Client: A glutamate sits amid hydrophobic neighbours on one helix of this site. The target is an SsgA family sporulation/cell division regulator from Thermobifida: MSGNPVPAAALVAAVPVLAPVGRTERGRVSSATVPPGRALPDKVVVDFGWRSADAHLDLEITVRCWEAEAPPQERWLRAFCTERDIMQRCTVGAADWAAPAPAPDAAWSTRSLTVDGTARPFTVLTTGHSWVAAAVLDADWVVRLFAPAEPTGLTALRRVTDPDDLRPLLGRG

My starting minibinder has 68 residues: SGKRKVVNVGGDTPEELRLKNLISDLFTQWRAVFLSDTAENKPEKLKSLVQQRDVAVQKLKAAEKRAQ

Predicted complex (target, then binder):
Amino acid sequence: MSGNPVPAAALVAAVPVLAPVGRTERGRVSSATVPPGRALPDKVVVDFGWRSADAHLDLEITVRCWEAEAPPQERWLRAFCTERDIMQRCTVGAADWAAPAPAPDAAWSTRSLTVDGTARPFTVLTTGHSWVAAAVLDADWVVRLFAPAEPTGLTALRRVTDPDDLRPLLGRG
Amino acid sequence: SGKRKVVNVGGDTPEELRLKNLISDLFTQWRAVFLSDTAENKPEKLKSLVQQRDVAVQKLKAAEKRAQ
């Protein structure tokens, strides 16, 4: 029982999995997690290859359950982005191990991306090591995008609702 | 209470799944220490957790290669 793969139908029913529209290369679900005491995931991470004009990037898309009692929405989104950049800089050896902190070159902006046909404002953090974008999808869900550099040409995400579209992203490519 | 569990998303070997759970647990510990105002030996603990996570990530990459 332990270790059995989660079915594609269960994943798309439990979490609004998102994929970028356009210049994507083969994607892969890299993780799904189940909260304590629950049977179904409330977080899914999918990694895609993204073809920018002069670079190929790994584009990470995280969708997770939104907690309504959290701090004000913008401050929460900024914290969500900042955490990812701190972890990136620690991972690549660019952060101070003794005192990891927000990047001194952090630049904040807002960018509109279409999610399943609806324009949504994304809070964007840009540093020398990260491009991170986050948005609230609805009362229950948030999304965060991460790449080591801006994924030029990215304008839209679509929800993966058909298990047959998710199934090729499960397992080894 | 309990821990969040990384589940098999297809094609994970037992070693890969164990490493994914270890990496997730190390990140959770790192975050808890990072956010604590009162943790003893905070710089050493943060450094140790990051180093352990980096080792686990390299092991996962190797395990993924062997499975291909």

How do they meet?

Consultant: Every structure and outcome here is computed from predictions of the interface, not measured. That glutamate, target E83, forms a salt bridge with binder R31. Nearby, binder F27 rests on target M87, and binder W30 and F34 on target I86 and P100. Binder K5, V7 and N8 make backbone hydrogen bonds with target V34, A32 and V6.

Client: What does the binder substitution D54E do?

Consultant: D54, on helix 2, has no steady target contact. The variant is computed to be unfavorable against the start, our reference. Glutamate finds no partner either, and binder V9 loses its backbone bond to target G171, possibly an indirect effect.

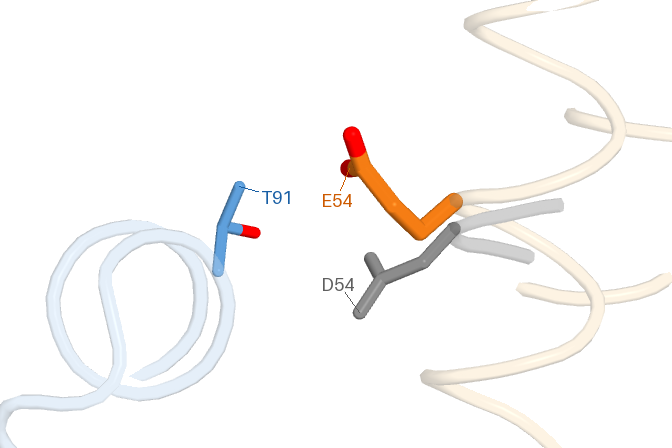
D54E near target T91, with the old side chain gray, the new one orange and target residues blue. Throughout, dashed lines are the polar contacts of just the one model drawn; the text counts only contacts that most of the models share.

Client: And E64I?

Consultant: E64, also on helix 2, grazes target R172. The change is computed to be neutral, and isoleucine stays just as peripheral.

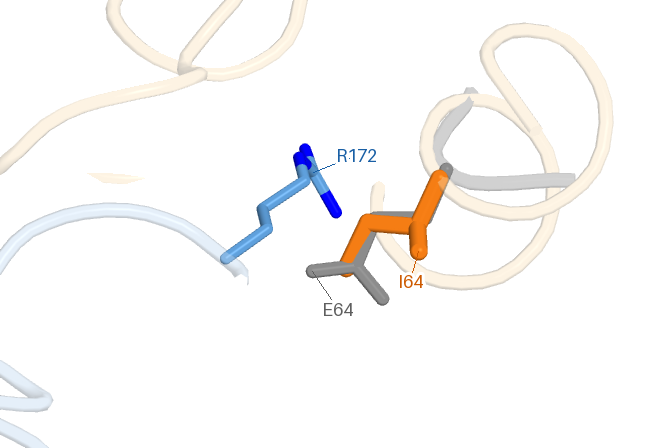
E64I near target R172, with the old binder overlaid on the new pose.

Client: What about R31A+L46M+Q51D?

Consultant: R31 on helix 1 pairs with target E83; on helix 2, L46 touches target P100 and Q51 has no partner. Together they are computed to be unfavorable. Methionine adds target A98, but alanine gives up the salt bridge, a plausible cost.

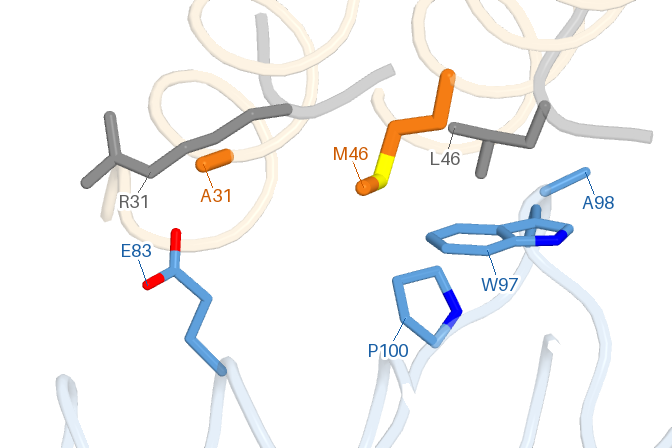
L46M and R31A with target E83, W97, A98 and P100.

Client: V7I+T13D+D54R?

Consultant: In the binder's opening loop, V7 lies against target V6 and A32, and T13 brushes target R172. D54 is unengaged. This variant is computed to be unfavorable. It cannot be placed reliably on the target, so contacts offer no explanation.

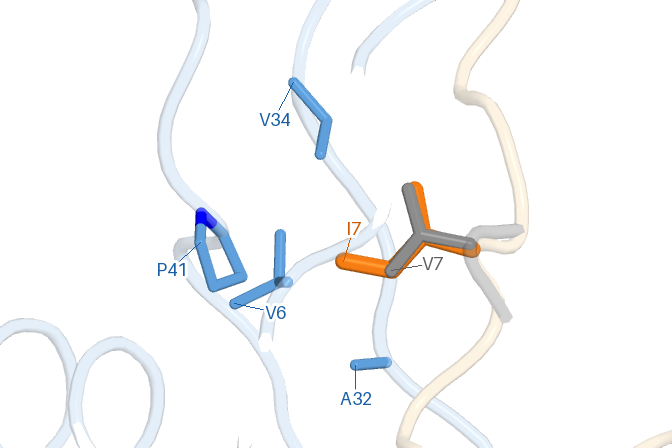
V7I with target V6, A32, V34 and P41.

Client: How does K3R fare?

Consultant: Loop residue K3 only skims target P36. Arginine is computed to be unfavorable. It also skims target V34, while binder V9 loses its bond to target G171; the local contacts explain little.

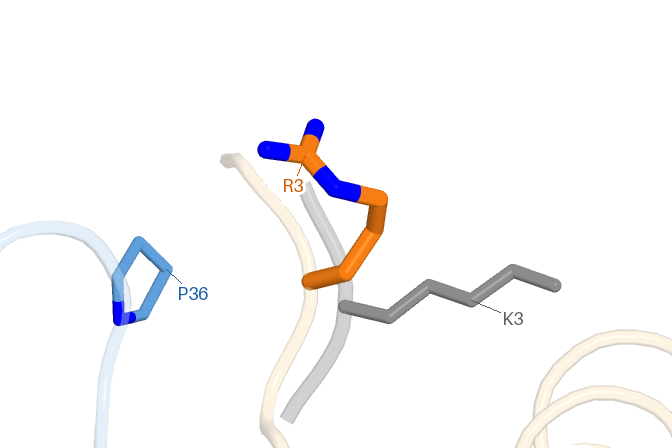
K3R beside target P36.

Client: And R4Y+G11D+P43E?

Consultant: R4 touches target T33 and P35 and pairs with target D42. G11's backbone bonds to target R172, and P43 on helix 2 grazes target A98. The computed result is about even. Tyrosine trades the salt bridge for packing along target T33, P35 and P36, while D11 reaches target G171 and E43 target W97. Gains and losses may cancel.

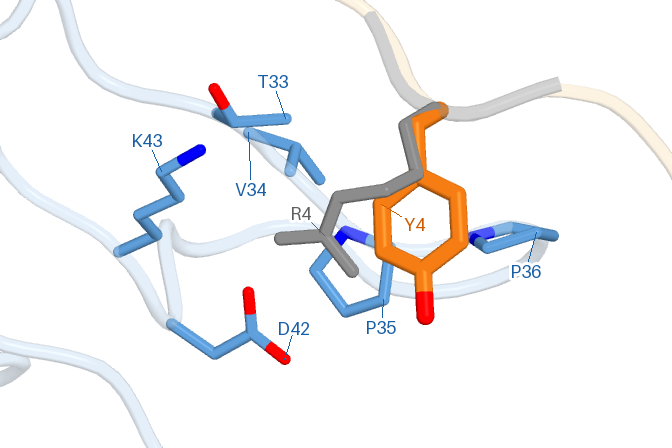
R4Y with target T33, P35, P36 and D42.

Client: What about L17R+K20F+V50I?

Consultant: Of these helical positions, only L17 reaches the target, faintly, at G3. The set is computed to be strongly unfavorable. No dependable binding arrangement emerges, leaving the cause open.

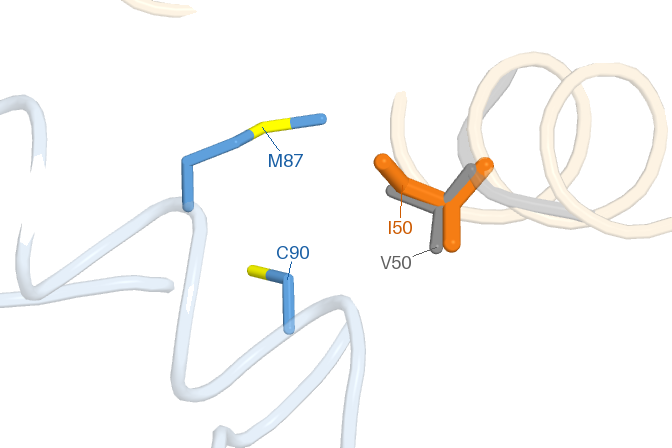
V50I near target M87 and C90, with the variant overlaid on the earlier pose.

Client: F27N alone?

Consultant: F27, on helix 1, rests on target M87. Asparagine is computed to be favorable, and this variant becomes the reference. N27 lies against target E83, binder V9 gains target S31, and binder W30 leaves target P100. These scattered changes suggest the binder settles differently, which may matter more than polarity itself.

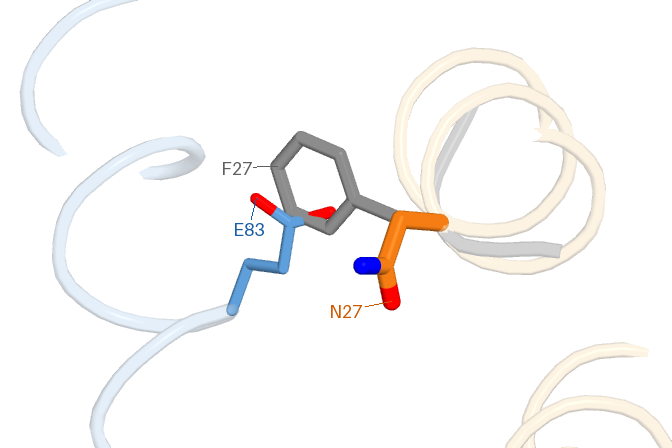
F27N beside target E83, with the old binder overlaid on the new pose.

Client: What does G11Y+R53E+D54F do?

Consultant: G11's backbone bonds to target R172. In this reference, R53 touches target M87, and D54 meets target C90 and W97. The combination is computed to be favorable and is carried forward. Y11 hydrogen-bonds to target R28 and the backbone of target V29, while E53 and F54 keep the same neighbours. Phenylalanine probably suits that nonpolar patch better than aspartate, though no substitution can take sole credit.

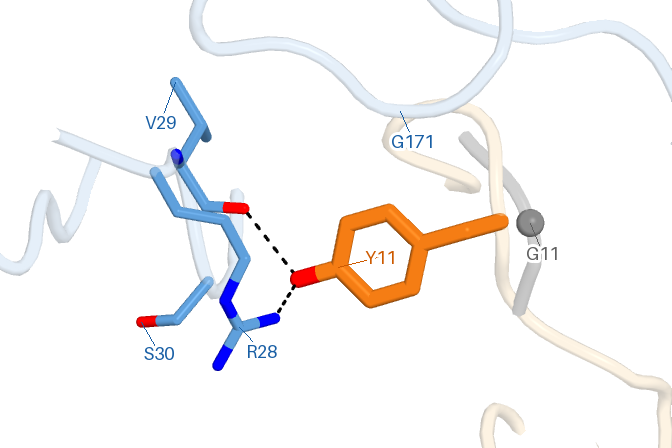
G11Y with target R28, V29, S30 and G171.

Client: R4K+R31Q+L35S?

Consultant: R4 pairs with target D42, R31 with target E67 and E83, and L35 on helix 1 nestles against target R75, W76 and A79. This is computed to be strongly unfavorable. K4 loses steady contact, Q31 touches target W76, A79 and F80 without salt bridges, and S35 retains only target R75. Losing both charge pairing and hydrophobic cover is the likely reason.

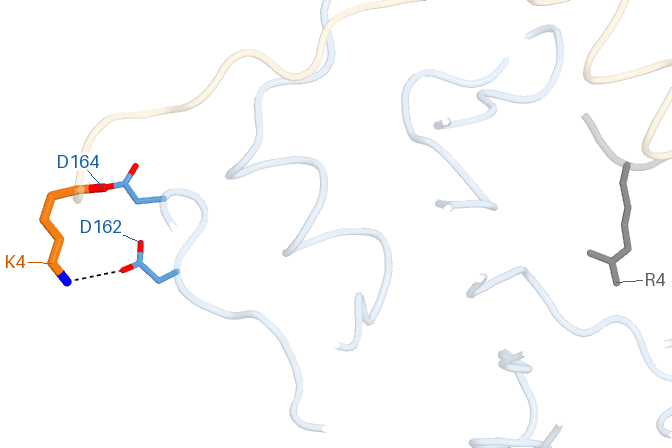
R4K with target D162 and D164, the old binder overlaid on the new pose.

Client: And K61V?

Consultant: K61, on helix 2, just reaches target T91. Valine is computed to be favorable, giving a new reference. It has no steady contact itself, but binder Q58 gains a hydrogen bond to the backbone of target T91. Perhaps removing the long, charged side chain lets this stretch sit better.

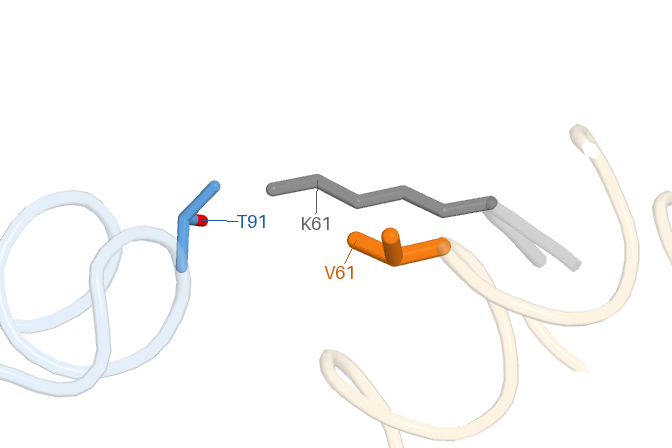
K61V near target T91.

Client: What about S24E+N27F+Q51E?

Consultant: S24 on helix 1 lacks a partner, N27 touches target E83, and Q51 touches target W97. Computed to be favorable, this variant becomes the reference. E24 forms a salt bridge with target K43, F27 spans target E83, I86 and M87, and E51 stays on target W97. Phenylalanine may fit better in this altered interface than at the start, or the new salt bridge may outweigh its cost.

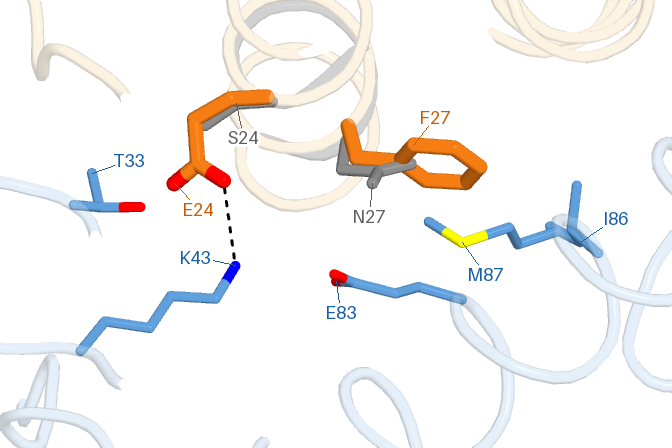
N27F and S24E with target T33, K43, E83, I86 and M87.

Client: R4M+F27L+L35I?

Consultant: R4 pairs with target D42, F27 covers the patch just described, and L35 contacts target P71, R75, W76 and A79. The trio is computed to be unfavorable. M4 cannot form the salt bridge, L27 hardly reaches its patch, and I35 loses target A79. Charge and side-chain shape could both contribute.

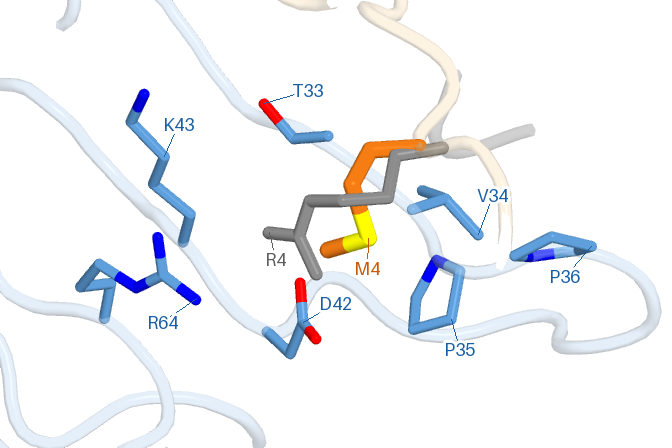
R4M with target T33, P35, D42 and R64.

Client: How about Y11F+L35F+V50A?

Consultant: Y11 now only grazes target R28 and L169, L35 sits as before, and V50 on helix 2 contacts target I86 and W97. The variant is computed to be strongly unfavorable. F11 gains packing, but F35 loses the backbone bond to target R75, and A50 pulls away from target I86. Too much bulk at 35 or too little at 50 could be responsible.

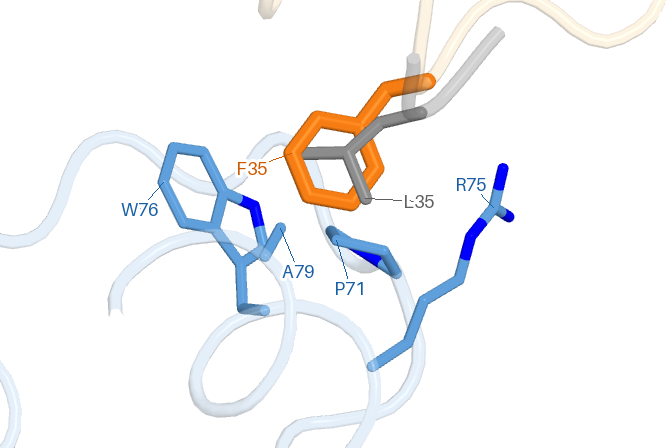
L35F with target P71, R75, W76 and A79.

Client: F34L+E53Q+F54V?

Consultant: F34 lies on target A79 and P102, E53 brushes target I86 and C90, and F54 covers target C90 and W97. These substitutions are computed to be unfavorable together. L34 loses target P102, V54 loses target W97, and binder Q58 loses its bonds to the target backbone. The smaller side chains probably lack the rings' reach.

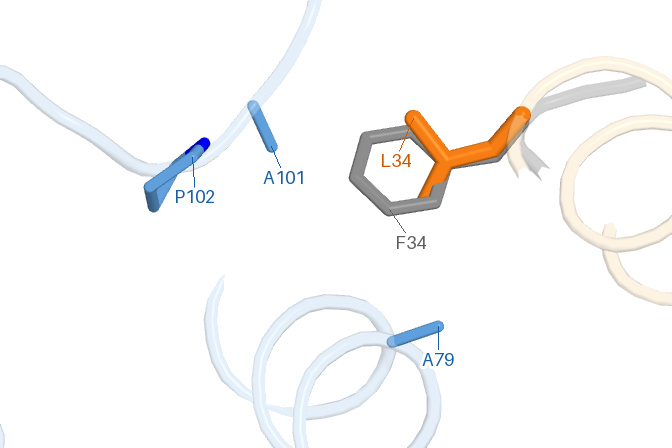
F34L with target A79, A101 and P102.

Client: And E53Y?

Consultant: E53 has only those light contacts with target I86 and C90. Tyrosine is computed to be unfavorable. It settles against target M87 and C90, but binder Q58 loses its bond to target T91, so the added bulk may disturb the neighbouring fit.

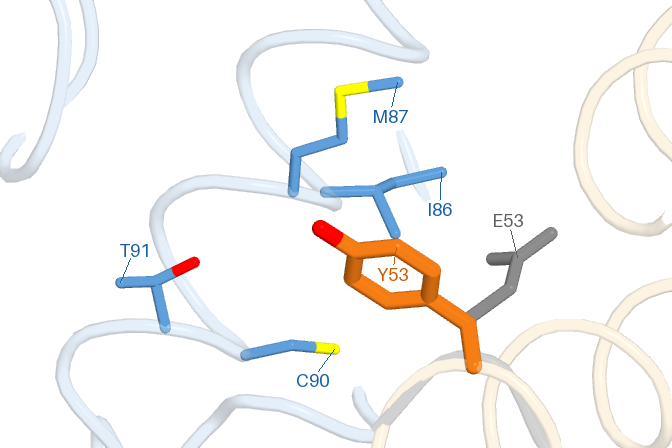
E53Y with target I86, M87, C90 and T91.

Client: Which design comes out best?

Consultant: The one carrying G11Y+S24E+Q51E+R53E+D54F+K61V, with F27 restored. It is computed to be far more favorable than the start, with a confidently predicted interface: SGKRKVVNVGYDTPEELRLKNLIEDLFTQWRAVFLSDTAENKPEKLKSLVEQEFVAVQKLVAAEKRAQ

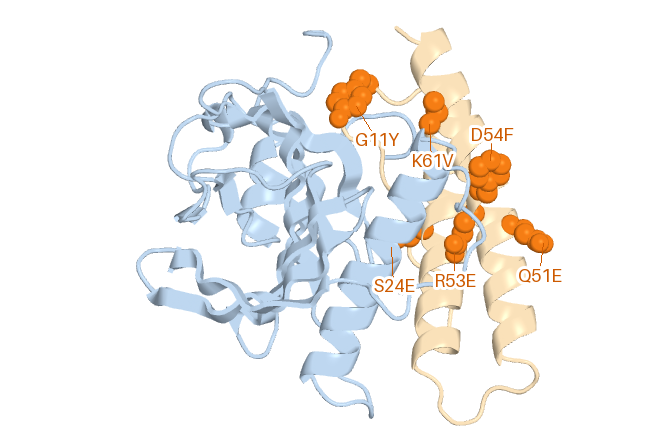
The final complex, with the target pale blue, the binder pale orange and side chains that differ from the start as orange spheres.

Client: So what does this target want from a binder?

Consultant: The predictions favor a loop whose positions 5, 7 and 8 pair with the target backbone, plus a broad hydrophobic face. That means aromatics at binder 27, 30 and 34 along the target helix from A79 to M87, leucine at 35 against target W76, and valine at 50 and phenylalanine at 54 against target W97.

Around that face, they favor complementary polar groups: binder R4 for target D42, binder E24 for target K43, binder R31 for target E67 and E83, and binder Q58 for the backbone of target C90 and T91, with valine nearby at 61.

They disfavor variants that remove R31, reshape L35, shrink the hydrophobic side chains of the finished face or put tyrosine at 53. Most of these preferences come from grouped substitutions, so each position's share remains an inference.